# Shaping an antibody Fv against toxin ChpB

The target is toxin ChpB from Betaproteobacteria: MVGRHTSFDRGDIVRVSLNPVQGKELQGDMRPALVLSTRPFNQLGTALIAPITQGGSLARFAGFAVSLMGSGTETQGVVLVNAVRTLDLAARHAKKIEVAPDFVVEEALAKLRTIVD

The starting Fv, with each chain numbered sequentially: VH: DVQLQESGPSLVKPSQTLSLTCSVTGDEDNVKNGSWIRKFPGNRLEYMGFVSKEGEPYYNPSLKSRISITRDTSKNQYYLDLNSVTTEDTATYYCANTSFRYWGQGTLVTVSA VL: DIVLTQSPATLSVTPGNSVSLSCRASQSILKRLHWYQQKSHESPRLLIKYGSERNSGIPSRFSGSGSGTDFTLSINSVETEDFGMYFCQQIYTEVVTFGGGTKLEIK

Backbone model:
């Protein structure tokens, strides 16, 4: 019964389809995302992630964006803490790209806390 | 180690396009993305933008109608195009990697009739 | 956009003495501030990352402190090779900005 779940952990930057519109032109648009939930939670089947984007968005103006600028990551853009969601990363064929620096993860979690506390 | 070097013309006429190349040696993964920065006379630094590993650019809003930053991963290079230059674009132009640890030596570009 | 104000604009010091350079941000940038040294005809040299982390190869006489809006670069026992321009840079947003610089010169 208990199958193998993804081994993704908090701080992983993954490439995953964030809007898997089944039958919608079969777009394979894989986007970067930051994993915010811990491995024990992720092993239950879904992970909490925040998308990473390079476009201008309301999140930048509202203070819910965490910039990757100057962090040393190969992934560039901003982590959108206001757009967090849970996804089955294994079912979406997510691939780990790299691990974000601790300060990026801590900033994202701090912003998330302001939403839920 | 990683080394960056800017190349291109040192003199450009007003209204023309300034085109510069950043060549990267030492680590192939570092050549896929990077930033452009310029320093005006009087020591003012301006961040111009970057191009990501995926080839997606970000531009300083002050320049976005005039600037293009692109890359060619097969040549370990990325590029700056600045359109419609004026004498106010006279500056020393630098390329730098995404962590800003490695900078090119800089190239002075003068915009003059 | 985030404005960085460096003070003083010029700082005259006798070698062997210690100095502090100030960078003040127009809004909190957490610890997302870098410090650079730039000597005449050279590219910027990254000294301090993230407010306080010394970049590799940088002498221990350089240190950074502060967070939020107020940041300080300290140079203990200034050496003759330390004279030149010092810039702060914020990397809190993608609209990266720099301070106007502090010139460190011999007294």

All structures and binding effects here come from computation, not measurement.

## CDR-L3, CDR-H3 and the neighbouring loops

The first design changes light isoleucine 91 to methionine, which makes predicted binding far inferior to the baseline, the best design so far. In CDR-L3, Ile91 rests against target Met69 and Gly70. With methionine, no reliable complex emerges, so the site may prefer a compact, branched side chain to a long, flexible one.

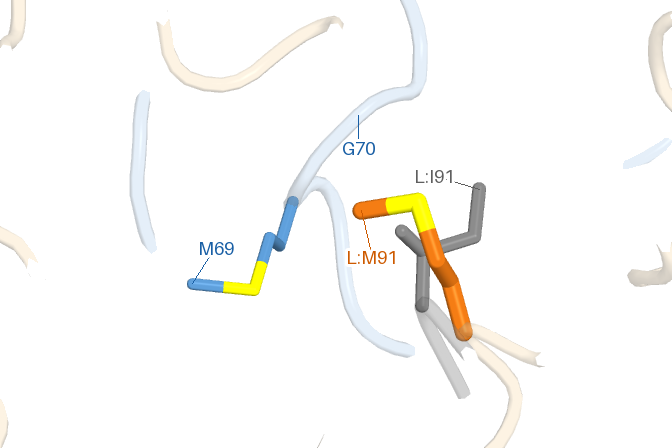
Light isoleucine 91 to methionine, with the old side chain gray, the new one orange, and target Met69 and Gly70 blue. Dashes in these pictures mark polar contacts in a single prediction; only those that persist from model to model count as bonds in the text.

I'd call heavy serine 52 to glutamine with light arginine 32 to asparagine a big loser for predicted binding. Heavy Ser52 only grazes target Gln54 and Gln76. Light Arg32, in CDR-L1, hydrogen-bonds to the target's Ser67 backbone, lies against Phe103 and forms a salt bridge with Glu107. Asparagine lacks that reach and charge, but the variant's placement is uncertain and either replacement could be responsible.

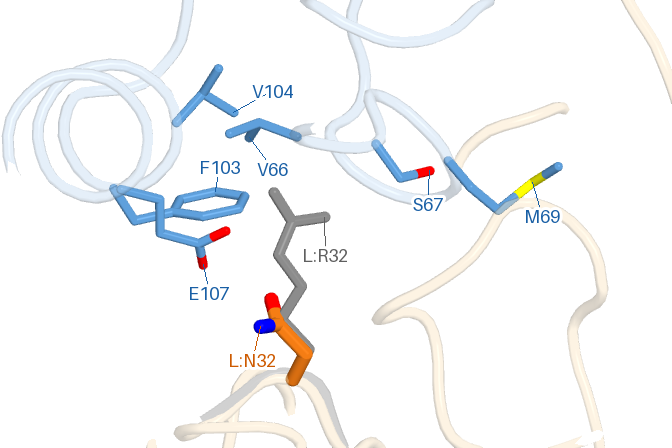
Light arginine 32 to asparagine, overlaid on the baseline pose near target Ser67, Phe103 and Glu107.

Changing heavy threonine 98 to isoleucine appears to impair modelled binding severely. This CDR-H3 threonine sits against target Gln76, and the variant finds no convincing pose. Isoleucine adds bulk and removes a hydroxyl, either of which might matter beside a polar residue.

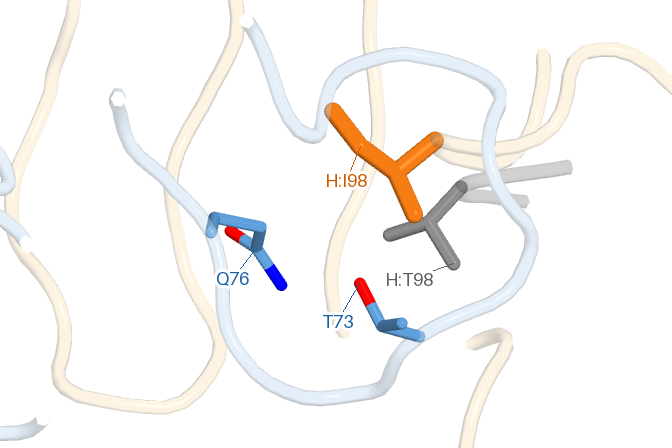
Heavy threonine 98 to isoleucine, beside target Thr73 and Gln76.

Heavy phenylalanine 100 to methionine with light arginine 32 to tyrosine is expected to bind far worse than the baseline. Heavy Phe100 covers target Met69 and Gly70, so the pair gives up both an aromatic surface there and the charge facing target Glu107. Neither cost is isolated, and the new contacts are unresolved.

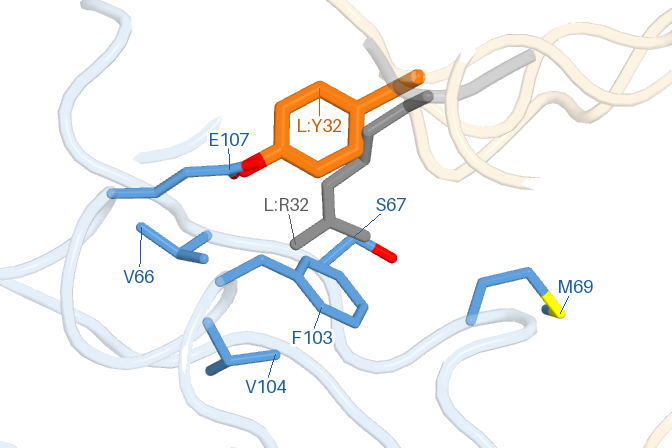
Light arginine 32 to tyrosine, overlaid on the baseline pose near target Ser67, Phe103 and Glu107.

I'd call heavy aspartate 29 to serine with light valine 96 to isoleucine neutral for predicted binding. Heavy Ser29 just brushes target Glu74, while light Ile96 keeps valine's hydrophobic contact with target Met69. Light Tyr50 gains packing, but heavy Lys53 and light Ile91 lose some. The starting design remains the baseline.

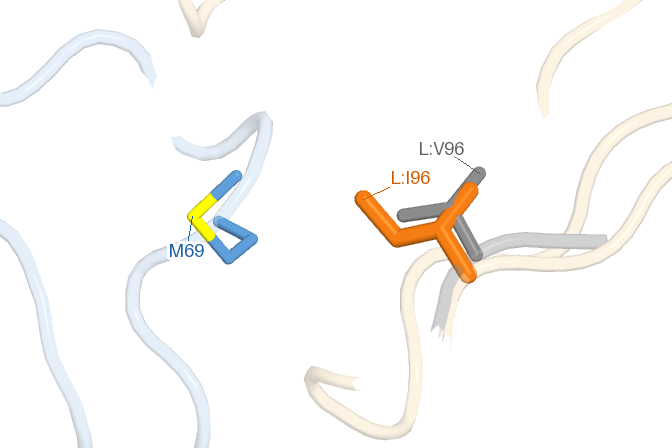
Light valine 96 to isoleucine, beside target Met69.

## Across the heavy-chain loops

Heavy serine 52 to asparagine with heavy lysine 53 to phenylalanine appears to weaken computed binding greatly. In CDR-H2, Lys53 forms a salt bridge with target Glu74, which an uncharged ring cannot do. That is a plausible cause, though heavy Asn52 may contribute and the variant has no dependable pose.

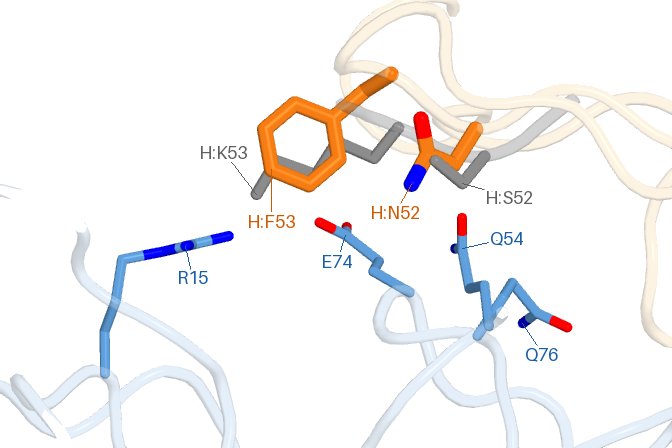
Heavy serine 52 to asparagine and lysine 53 to phenylalanine, overlaid on the baseline pose near target Arg15, Gln54, Glu74 and Gln76.

For predicted binding, heavy lysine 53 to tyrosine with light arginine 32 to threonine is far inferior to the baseline. The pair removes positive partners of target Glu74 and Glu107 at once, which may explain why the Fv cannot be placed with confidence.

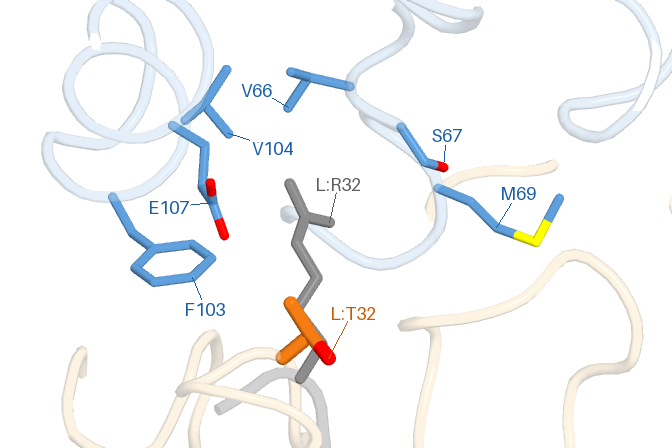
Light arginine 32 to threonine, near target Ser67, Phe103 and Glu107.

I'd call heavy threonine 98 to valine a loser for modelled binding. Valine nearly matches threonine in shape, with a methyl in place of the hydroxyl. Although the pose is uncertain, this suggests that polarity matters beside target Gln76, even without added bulk.

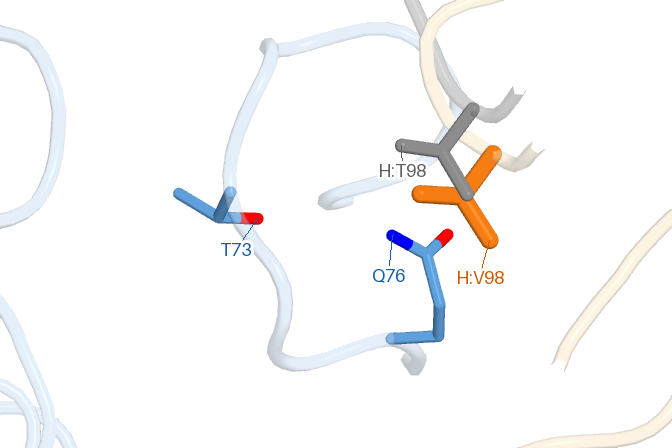
Heavy threonine 98 to valine, beside target Thr73 and Gln76.

Heavy proline 57 to threonine with heavy tyrosine 58 to phenylalanine appears to improve predicted binding, and both enter the baseline. Neither CDR-H2 position steadily touches the target, before or after. Light Glu94 gains packing against target Met69, while heavy Lys53 loses its packing against target Glu74. These contacts do not explain the gain; perhaps removing proline lets the loop settle differently.

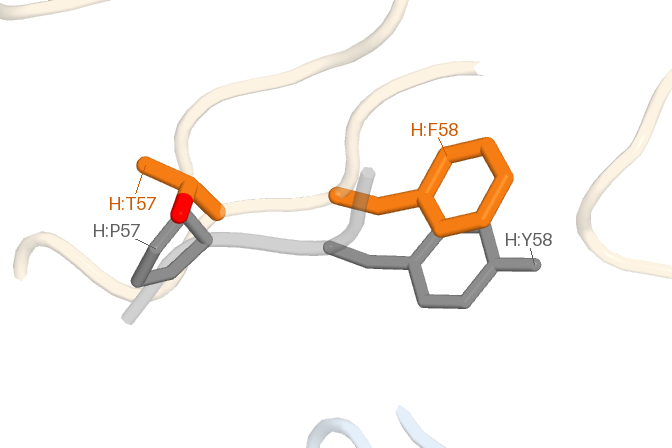
Heavy proline 57 to threonine and tyrosine 58 to phenylalanine, with no target residue near enough to draw.

Heavy glutamate 54 to serine with heavy serine 99 to threonine makes computed binding superior to that baseline, and both are kept. Heavy Glu54 pairs with target Arg15 in the starting design, but by now lies near target Glu74. Serine makes no lasting contact and may simply relieve repulsion between the acids. Heavy Thr99, like the serine it replaces, skims target Gly70 and Gly72. Some packing is lost elsewhere, but heavy Lys53 again lies against target Glu74, and light Tyr92 gains a hydrogen bond to target Lys111. Neither replacement can take sole credit.

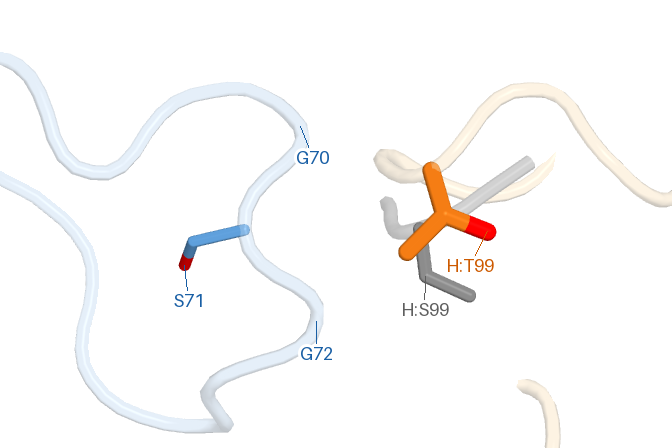
Heavy serine 99 to threonine, beside target Gly70, Ser71 and Gly72.

I'd call heavy asparagine 33 to arginine with light tyrosine 50 to phenylalanine a loser for expected binding. In CDR-H1, Asn33 touches target Gln76 and hydrogen-bonds to the target backbone at Thr73 and Glu74. Arginine bonds to the backbone at Gly72 and Thr73 and forms a salt bridge with Glu74, but heavy Lys53 loses its own. In CDR-L2, phenylalanine still meets target Phe103 but lacks the hydroxyl that bonds to the target's Gly70 backbone. Heavy Thr98 and light Arg32 also lose bonds to the target backbone, so the losses probably outweigh an exchanged salt bridge.

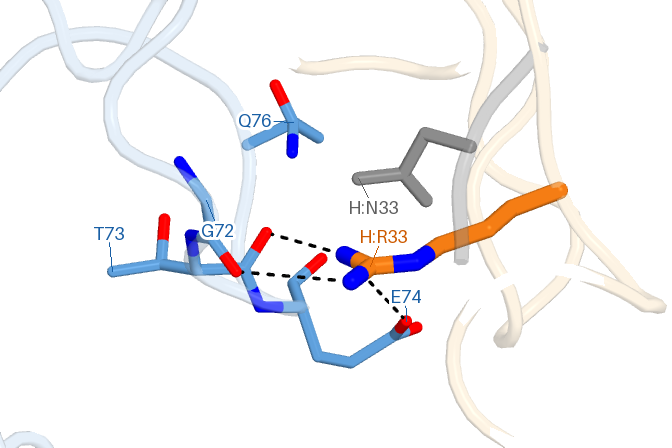
Heavy asparagine 33 to arginine, near target Gly72, Thr73, Glu74 and Gln76.

## CDR-L3 beside target Ser67

Changing light glutamate 94 to aspartate appears to improve modelled binding, and it joins the baseline. Glutamate leans on target Val78, whereas aspartate hydrogen-bonds to target Ser67. With the charge unchanged, the shorter side chain probably positions its carboxylate better, even though light Arg32 loses its packing against target Phe103.

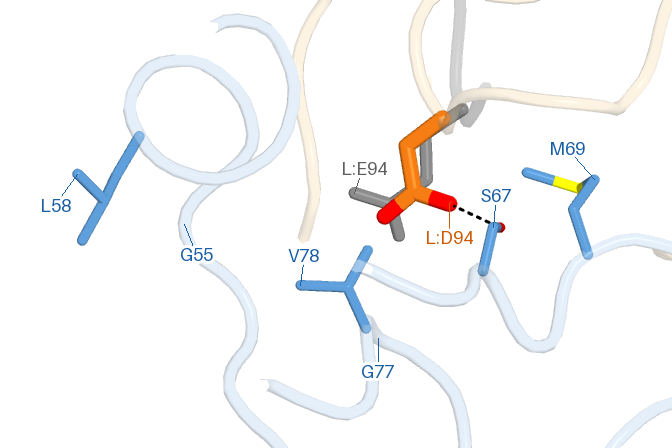
Light glutamate 94 to aspartate, near target Ser67, Met69, Gly77 and Val78.

In predicted binding, light threonine 93 to aspartate leaves the Fv inferior to the baseline. Both residues make only glancing contact with target Ser67, but light Arg32 loses its hydrogen bond to the target's Met69 backbone. A second acid beside light Asp94 may disturb that arginine.

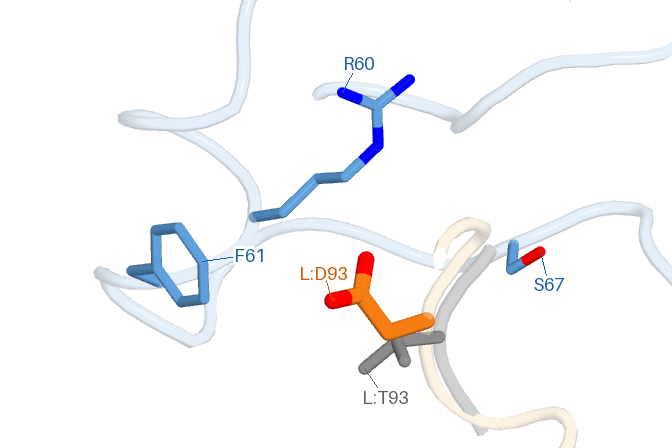
Light threonine 93 to aspartate, near target Arg60, Phe61 and Ser67.

## CDR-H3 and the target's Met69–Gln76 loop

I'd call heavy threonine 98 to asparagine with light tyrosine 92 to leucine a major loser for computed binding. Heavy Thr98 now nestles against target Met69 and Gln76, its backbone bonded to that of target Gly70. Asparagine instead touches target Gly72 and bonds to the target's Thr73 backbone. Light Leu92 cannot keep the hydrogen bond to target Lys111, and light Arg32 releases the target's Met69 backbone. New packing elsewhere apparently does not compensate.

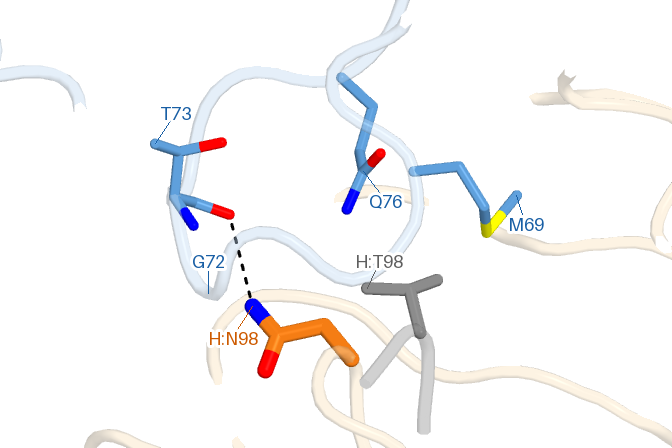
Heavy threonine 98 to asparagine, near target Met69, Gly72, Thr73 and Gln76.

Heavy aspartate 29 to lysine with heavy threonine 98 to asparagine appears to impair predicted binding. Heavy position 29 has no stable target contact either way, while heavy Asn98 again shifts its contacts to target Gly72 and Thr73. The same light-chain bonds to target Met69 and Lys111 disappear, even with light Tyr92 present. The repetition casts suspicion on asparagine, although it is not tested alone.

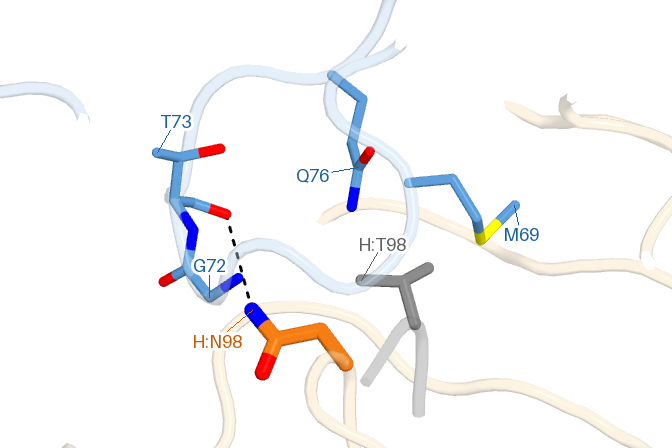
Heavy threonine 98 to asparagine, with target Met69, Gly72, Thr73 and Gln76.

On the current baseline, heavy threonine 98 to isoleucine makes modelled binding far inferior. Isoleucine still meets target Met69 and Gln76, but the backbone bond to target Gly70 is gone. Heavy Lys32 and Asn33 also lose bonds to the target backbone at Gly72 and Thr73, respectively. The larger, nonpolar side chain seems to unsettle the surrounding polar network.

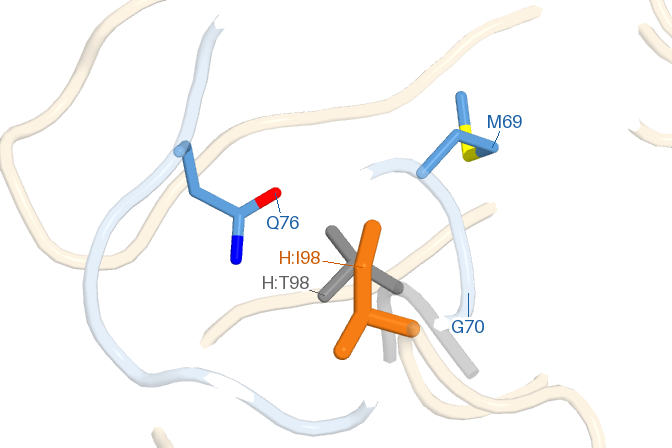
Heavy threonine 98 to isoleucine, near target Met69, Gly70 and Gln76.

## The whole interface

The best design overall is: VH: DVQLQESGPSLVKPSQTLSLTCSVTGDEDNVKNGSWIRKFPGNRLEYMGFVSKSGETFYNPSLKSRISITRDTSKNQYYLDLNSVTTEDTATYYCANTTFRYWGQGTLVTVSA VL: DIVLTQSPATLSVTPGNSVSLSCRASQSILKRLHWYQQKSHESPRLLIKYGSERNSGIPSRFSGSGSGTDFTLSINSVETEDFGMYFCQQIYTDVVTFGGGTKLEIK

It carries heavy Ser54, Thr57, Phe58 and Thr99, plus light Asp94. Its predicted binding is far better than the starting design's, with moderate confidence in the interface.

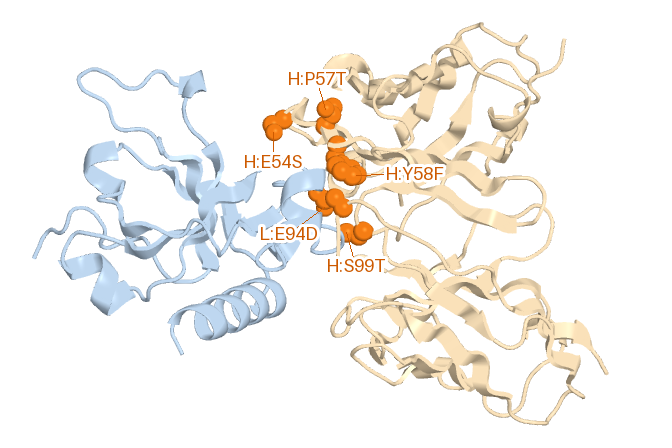
The final complex, with the target pale blue, the binder pale orange and the replaced side chains as orange spheres.

The predictions favor a binder that surrounds target Met69 with aromatic and branched side chains: heavy Tyr47, Phe50 and Phe100, and light Ile91 and Val96. The target backbone from Gly70 to Glu74 takes hydrogen bonds from heavy Lys32, Asn33 and Thr98 and light Tyr50. At heavy position 98, small, branched, polar threonine is preferred to every alternative tried.

Around this core, they favor positive charges at heavy Lys53 and light Arg32, facing target Glu74 and Glu107, and hydrogen-bonding side chains at light Asp94 and Tyr92, facing target Ser67 and Lys111. They argue against methionine at light position 91 and aspartate at light position 93. More tentatively, since the evidence comes from paired replacements, they discourage removing those positive charges or placing an acid near target Glu74.